The starting design is a 123-residue nanobody directed at a lipoprotein SmpA/OmlA domain-containing protein from Aureispira. Its modelled position on the target is uncertain, so none of its contacts can be assigned reliably. All structures here are predictions, and the effect of each swap is inferred from them by computation, not measured.

Target sequence: MKYLIYLVLFLFLLQSCNSAPLGPSDQELSTMTRFEKWASLEAGMSEENVFRILGEPSSKRVWAGQTSYKFECFTCKTTFNKNNELWSWFGPSEKLK

Starting nanobody: QVQLVESGGGLVQAGGSLRLSCAASESISSFNAVGWFRQAPGPEREFVATIRMFRGSTYYRNSVKGRFTISRDNAKNTVYLQMNNMKPEDTAVYYCAAQVVAGSDHEEYFQYWGQGTQVTVSS

In silico complex, binder last:
């Protein structure tokens, strides 16, 4: 009884570790526009998955424990916190007039 | 130009409910997101909720989770904020905002804003 309770609590703690959102599959990405790719981003995504979705960034800047990346368009950027979690982004501005 | 018109604000007693509406002059399915922000007396406007149009995903400020629900009706070009179990700290001017360029839920990434509707929660 006591060890089963500890095992259940341990498994519950493992299940409480949130996995980062993965975003679209590679198959889905093959038919998506650039706008749709930027629209698919979610807070918490890892750098690896963001680069898989968007392609490689053109530059990188690290400041105060955060990492920012610029991409090929003028306004295109992503910012990750110290835990490699996407927390801010802004995509292509061609949707604006 | 995109125009957004909020309605449904007013006075409600604590524990009560209100439903805000945001009517858009263009199809809401063409936006990346529509969100609600609020500004109480004081310095800052704060994020309340967003709905992202691509897959209908919703996101909430922690203090309103379980009490507020954002939803959409594409046929009516309208986004709703259902506010239940309201508290005095929910008192604010509520703004609807539209995000055309894909970005995160920070207010500077929303391009179009309504004029706001007052919500007052009496204790």
């Amino acid at each position: 009884m006591k060890y089963l309770i500890y095992l259940v609590l341990f498994l519950f703690l493992l299940q409480s570790c949130n996995s980062a959102p993965l975003g679209p599959s590679d198959q889905e990405l093959s038919t998506m526009t650039r706008f749709e790719k930027w629209a698919s981003l979610e807070a918490g995504m890892s750098e690896e998955n963001v680069f898989r979705i968007l392609g490689e960034p053109s530059s990188k800047r690290v400041w105060a424990g955060q990492t920012s990346y610029k991409f090929e368009c003028f306004t295109c950027k992503t910012t990750f916190n110290k835990n490699n979690e996407l927390w801010s982004w802004f995509g292509p501005s061609e949707k604006l007039k | 130009q995109v125009q957004l018109v909020e309605s449904g604000g007013g006075l409600v007693q604590a524990g009560g409910s209100l439903r805000l509406s945001c009517a858009a002059s263009e199809s809401i399915s063409s936006f990346n997101a529509v969100g609600w922000f609020r500004q109480a007396p004081g310095p800052e406007r704060e994020f309340v909720a967003t709905i992202r149009m691509f897959r209908g995903s919703t996101y909430y400020r922690n203090s309103v989770k379980g009490r507020f629900t954002i939803s959409r009706d594409n046929a009516k070009n309208t986004v709703y904020l259902q506010m239940n179990n309201m508290k005095p700290e929910d008192t604010a001017v509520y703004y609807c905002a539209a995000q055309v360029v894909a970005g995160s839920d920070h207010e500077e990434y929303f391009q179009y804003w309504g004029q706001g509707t007052q919500v007052t929660v009496s204790s």

Residues are numbered sequentially along each chain, not by an antibody scheme. All swaps are made in the nanobody, and each candidate is compared with the current lead, the best design up to that point.

## Candidate 1: R52T

R52T replaces a long, positively charged CDR2 side chain, which has no known target partner, with a short polar one. Predicted affinity decreases. The binder's placement remains uncertain, so no contact can explain the loss, and the starting design stays the current lead.

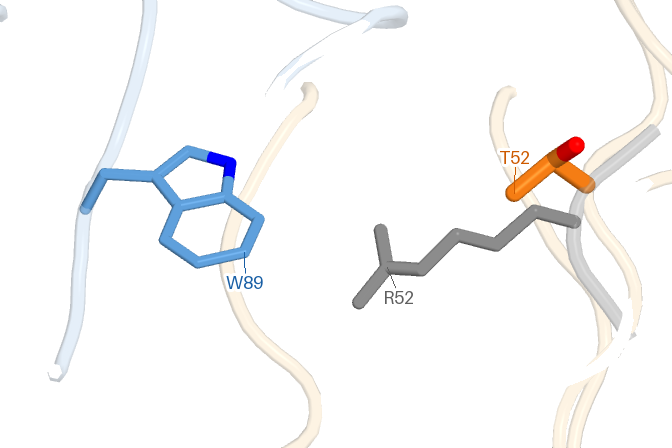
Close-up of R52T near target W89, with the old side chain in gray, the new one in orange and the target in blue. Only one of the repeated predictions is pictured each time, with dashes for its possible hydrogen bonds; a bond that most other predictions lack is treated as absent in the text.

## Candidate 2: R52W

The same arginine, still without an assigned contact, becomes a bulky aromatic tryptophan. This swap is computed to be unfavorable. Again no dependable binding mode emerges. Both replacements remove a positive charge, which hints that the charge is useful, although both also change the shape.

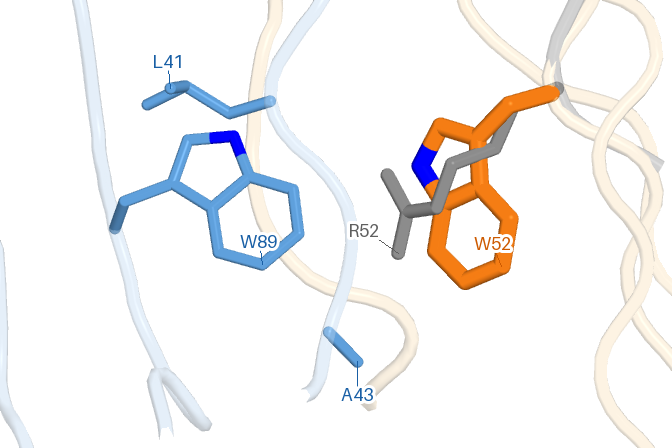
R52W with target L41, A43 and W89, the old binder superimposed on the new pose.

## Candidate 3: F54D

F54D exchanges a CDR2 phenyl ring, whose partners are unresolved, for a small acidic group. The candidate is predicted to bind worse and is set aside. Its position on the target is also unresolved. Losing hydrophobic surface or adding negative charge could be responsible.

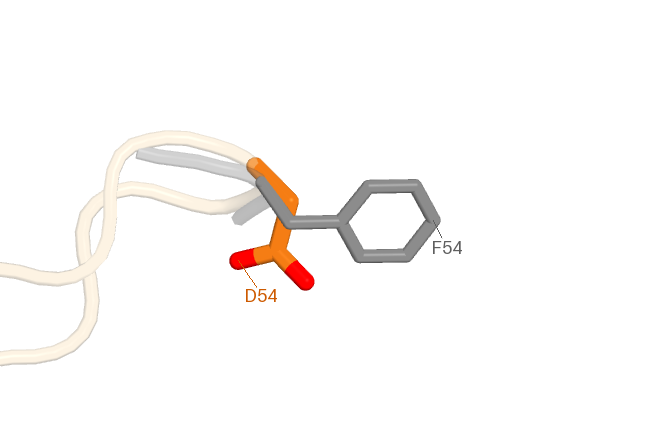
F54D with the old binder overlaid on the new pose and no target residue near enough to draw.

## Candidate 4: G103L

In CDR3, G103 has no side chain and no established contact, and G103L adds a branched hydrophobic group. Predicted affinity falls below that of the starting design. The complex remains poorly defined. Leucine may need too much room or restrict a flexible part of the loop.

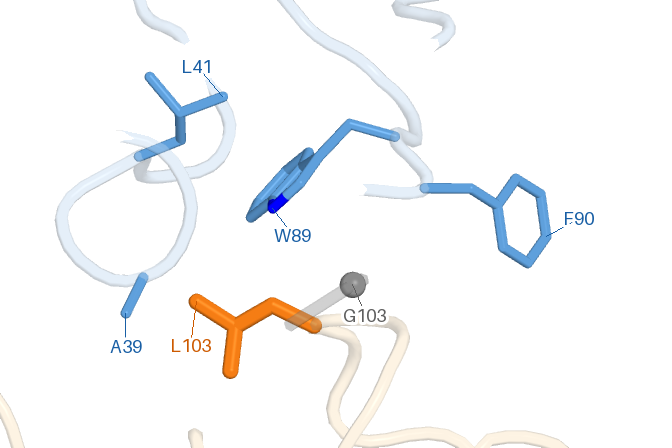
G103L with target A39, L41, W89 and F90.

## Candidate 5: Y109N

Y109N turns a large CDR3 aromatic residue, with no identifiable partner, into a compact amide. Predicted affinity increases greatly, and this candidate becomes the current lead.

The nanobody now takes up a defined position, with N109 resting against target F90. A plausible reading is that tyrosine obstructs this arrangement, while the smaller asparagine lets CDR3 settle against the target strand that carries F90.

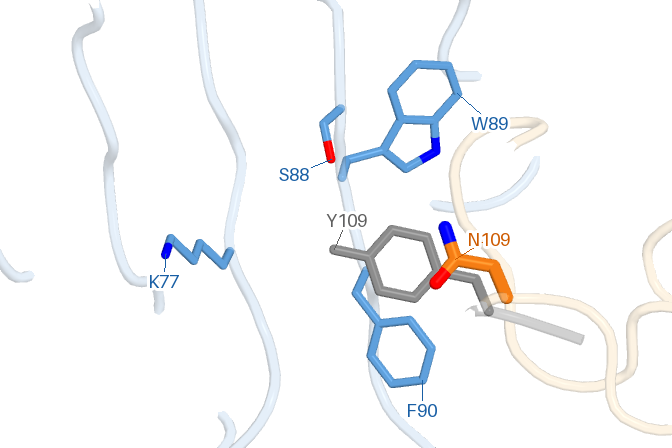
Y109N with target K77, S88, W89 and F90.

## Candidate 6: R52K/G103S

R52K/G103S alters CDR2 and CDR3 together. In the current lead, R52 hydrogen-bonds to the backbone of target L41, and G103 only grazes target W89 and F90. The pair is computed to be favorable, and both swaps are carried forward.

S103 lies against target F90, while K52 has no consistent partner. Elsewhere, binder H106 gains a hydrogen bond to the backbone of target W87. Serine may fill a small gap beside the F90 ring without the bulk of leucine, but this comparison cannot divide the credit between the swaps.

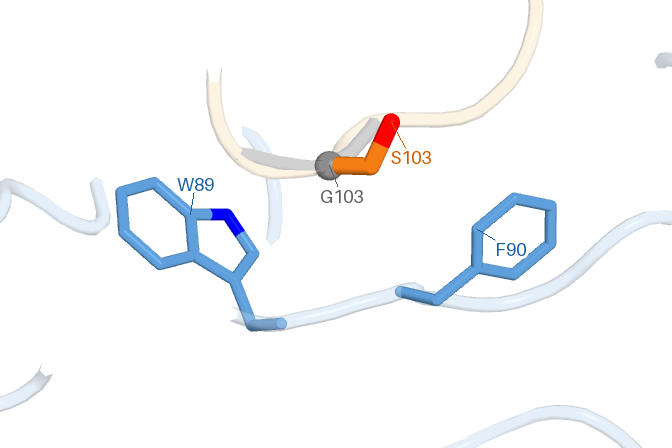
G103S with target W89 and F90.

## Candidate 7: N32S

N32S shortens a CDR1 side chain that sits against F35 in a target helix. The candidate is predicted to bind worse, so asparagine stays.

S32 still meets F35, but other contacts shift. Binder F54 leaves target E36 for P24 and S40, and binder A102 gains a backbone hydrogen bond with target P92. Binder H106 loses its bond to target W87 and its contact with S88. The shorter side chain may let the nanobody shift at the expense of its hold on the strand.

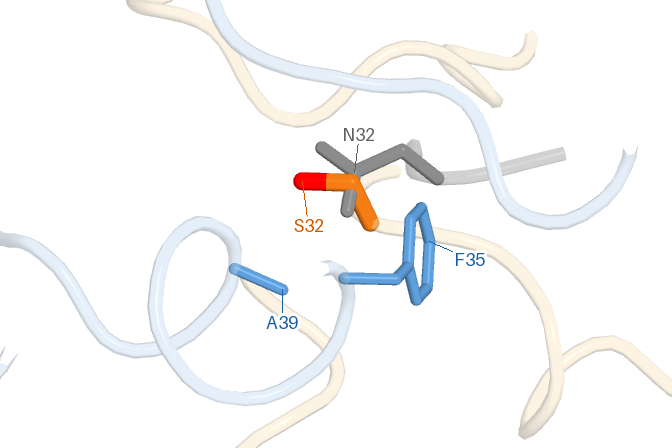
N32S with target F35 and A39.

## Candidate 8: N32D/N109H

N32D/N109H places an acid where N32 meets target F35 and an imidazole ring where N109 meets target F90. Predicted affinity is essentially unchanged, and the current lead is kept.

D32 only brushes target A39, H109 preserves the F90 contact, and binder S104 gains a hydrogen bond to target S88. Histidine, smaller than the original tyrosine, seems to fit at 109, although opposing effects of the swaps could be cancelling.

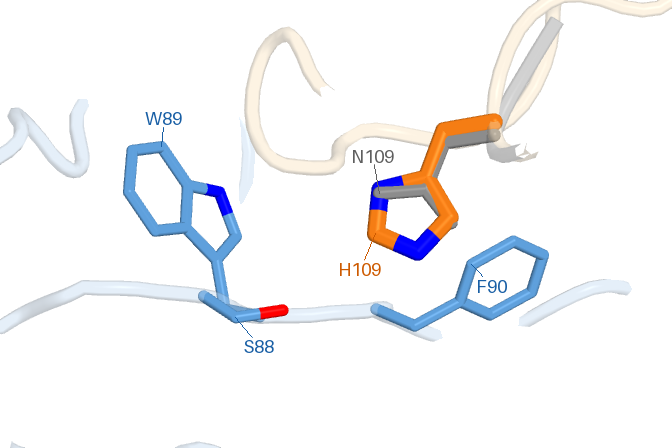
N109H with target S88, W89 and F90.

## Candidate 9: D105F

D105F replaces a CDR3 aspartate that makes no lasting contact with the target by a hydrophobic ring. Predicted affinity increases, and the swap joins the current lead.

F105 has no regular target partner either. However, binder K52 now hydrogen-bonds to the backbone of target A39 and L41, where carbonyl oxygens suit its ammonium group. The benefit appears indirect: phenylalanine may alter the loop's shape, or removing a negative charge may ease the approach to a site bearing several glutamates.

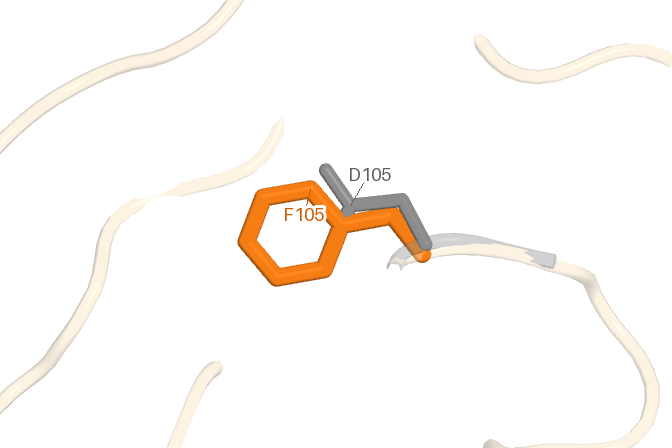
D105F, with no target residue close enough to be shown.

## Candidate 10: F54Y

F54Y adds a hydroxyl to the CDR2 ring that leans on target E36. The swap is computed to be about neutral and is not adopted. Y54 keeps the E36 contact and also reaches target A39. The shared aromatic ring probably does the useful work against this helix, with little gained from the extra reach.

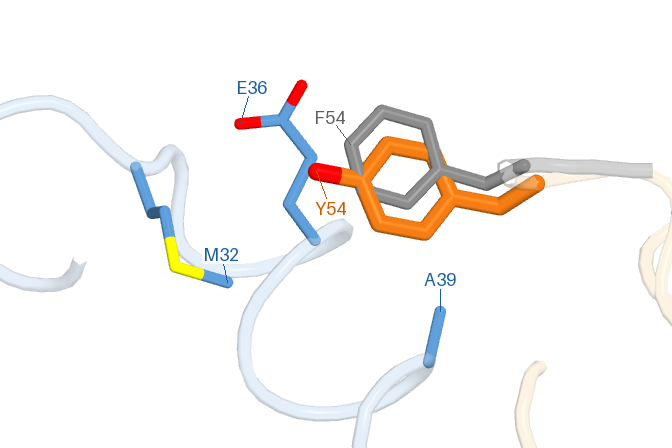
F54Y with target M32, E36 and A39.

## Candidate 11: S103Q

S103Q puts a longer polar side chain in place of the serine that touches target F90. Predicted affinity decreases sharply, and serine is retained.

The nanobody can no longer be placed reliably. Together with the earlier leucine result, this suggests that space at 103 is tight, whether the larger side chain is polar or hydrophobic.

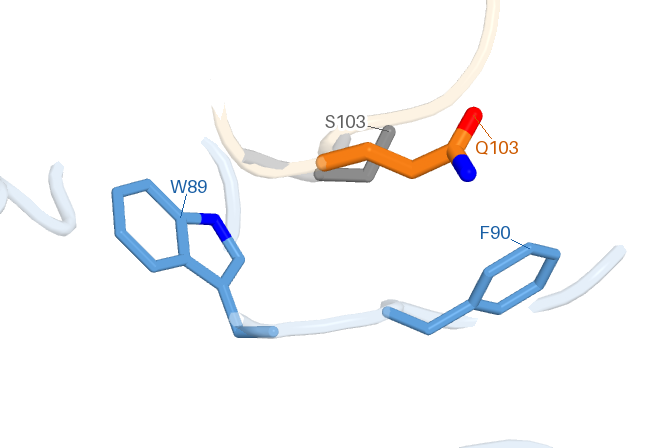
S103Q with target W89 and F90.

## Candidate 12: F54W/S103R

F54W/S103R enlarges both the ring beside target E36 and the small residue beside target F90. This candidate is predicted to bind far worse than the current lead.

A defined binding mode is again lost. Crowding by arginine would fit the other results at 103, but tryptophan at 54 is not tested alone and may also contribute.

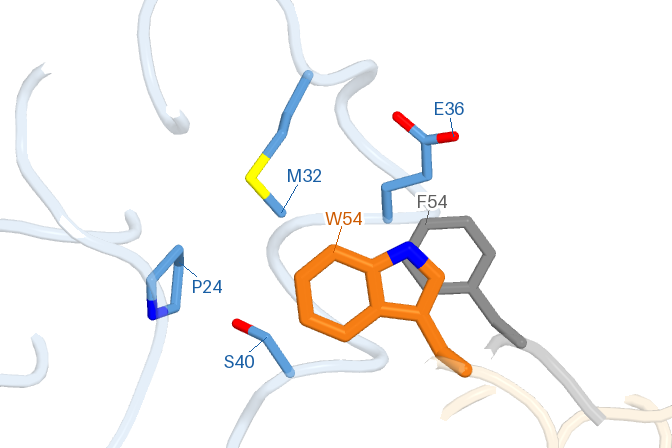
F54W with target P24, M32, E36 and S40.

## Candidate 13: Y59K/V101L

Y59K/V101L changes a CDR2 tyrosine lying against target E42 and a CDR3 valine nestled against target F90, G91 and S93. The combination is computed to be strongly unfavorable and is dropped.

K59 hardly reaches E42 despite their opposite charges, and L101 keeps only S93. Binder A102 gains contact with target F35 and a backbone hydrogen bond with P92, suggesting that the loop moves. The flat tyrosine and compact valine probably fit these surfaces more closely, though their effects cannot be separated.

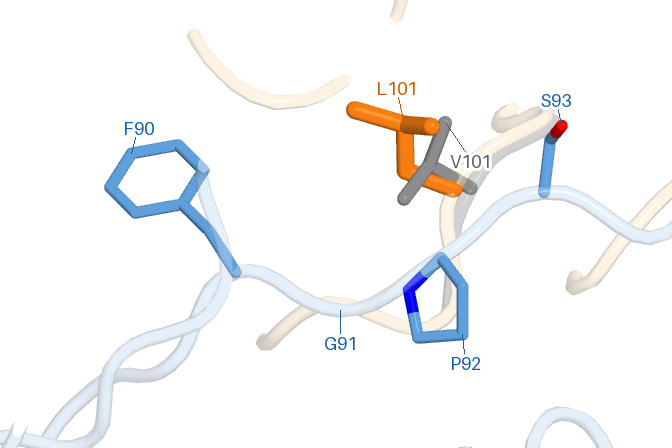
V101L with target F90, G91, P92 and S93.

## Candidate 14: V100I/A102N

V100I/A102N enlarges two CDR3 residues. V100 contacts target K95, while A102 tucks against target W38 and A39 and forms a backbone-to-backbone hydrogen bond with G91. Predicted affinity drops steeply, leaving the current lead in place.

The new complex is too uncertain for contacts to be read. Asparagine may be too large and polar for the space that alanine's methyl group occupies, but a penalty from isoleucine cannot be excluded.

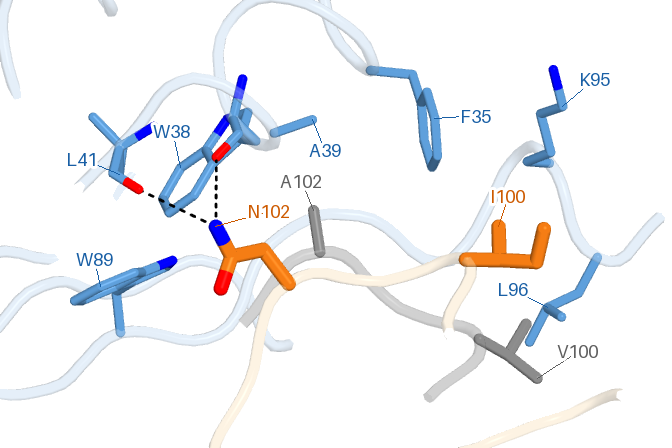
A102N and V100I with target F35, W38, A39, L41, W89, K95 and L96.

## Candidate 15: N32I/H106Y

N32I/H106Y introduces a hydrophobic residue in CDR1 and a larger ring in CDR3. In the current lead, N32 only skims target F35 and A39, while H106 rests on target W87 and hydrogen-bonds to its backbone. The candidate is predicted to bind much worse, and neither swap is kept.

I32 sits against target F35, and Y106 retains the W87 interactions while adding contact with S88. These contacts do not explain the loss or show which swap causes it.

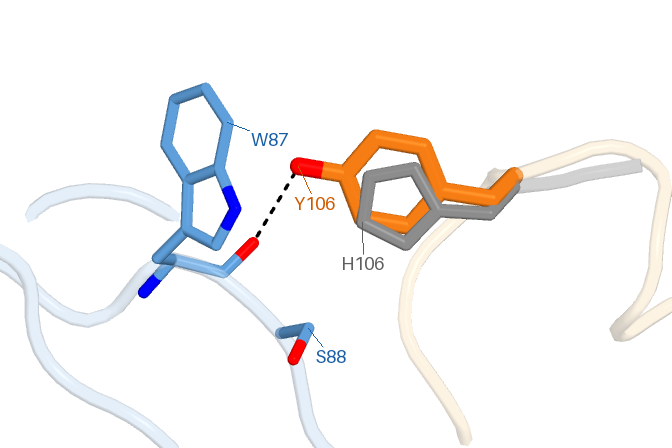
H106Y with target W87 and S88.

## Candidate 16: K52R

K52R restores the original arginine where lysine hydrogen-bonds to the backbone of target A39 and L41. A large decrease in predicted affinity follows, so lysine stays.

R52 bonds to the same target residues, so the contacts leave the difference unexplained. The broader guanidinium group may simply fit less comfortably. This single swap does show that lysine is preferred in this background, and that positive charge alone is not enough.

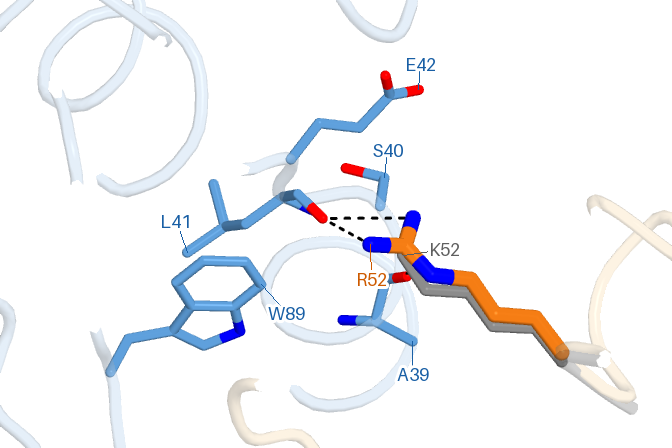
K52R with target A39, S40, L41, E42 and W89.

## The resulting design

The best design overall is candidate 9, which carries R52K/G103S/D105F/Y109N. It is predicted to bind far better than the starting nanobody, and its interface is modelled with confidence.

Final nanobody: QVQLVESGGGLVQAGGSLRLSCAASESISSFNAVGWFRQAPGPEREFVATIKMFRGSTYYRNSVKGRFTISRDNAKNTVYLQMNNMKPEDTAVYYCAAQVVASSFHEENFQYWGQGTQVTVSS

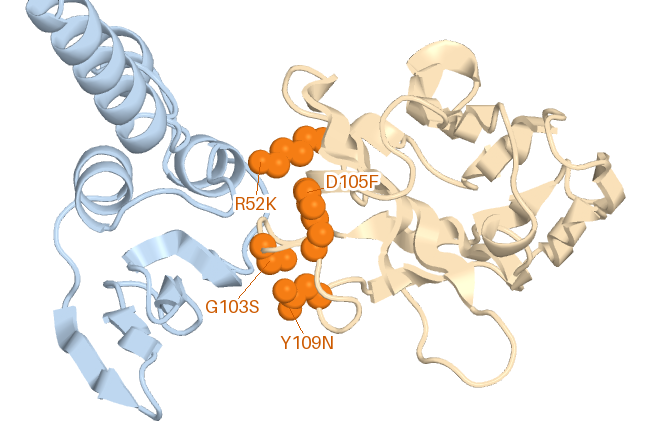
The whole final complex, with the target in pale blue, the binder in pale orange and side chains that differ from the start as orange spheres.

## What the predictions favor

The predictions favor a CDR3 that lies closely along the target's W87–F90 strand and the loop after it. Main-chain hydrogen bonds join binder A102 to target G91 and binder S104 to target W89, while binder H106 bonds to the backbone of target W87. Compact side chains at binder V101, S103 and N109 gather around target F90. The small A102 also fits against target W38 and A39, and binder V100 meets target K95.

CDR2 covers the neighboring helices and loop. Here the predictions favor lysine at 52, bonding to the backbone of target A39 and L41. They also support an aromatic ring at 54, either phenylalanine or tyrosine, against target E36, and tyrosine at 59 against target E42. Binder R55 forms a salt bridge with target E28, though no swap tests its importance. Back in CDR3, phenylalanine is preferred to aspartate at 105 even without a stable contact of its own.

The clearest things to avoid in the binder are side chains much larger than serine at 103, tyrosine at 109 and arginine at 52, with serine at 32 and aspartate at 54 also disfavored. Enlarging residues 100 to 102 or 106 looks risky, although that evidence comes only from paired swaps. Overall, the predictions favor small, close-fitting side chains around target F90 that leave the two backbones free to pair.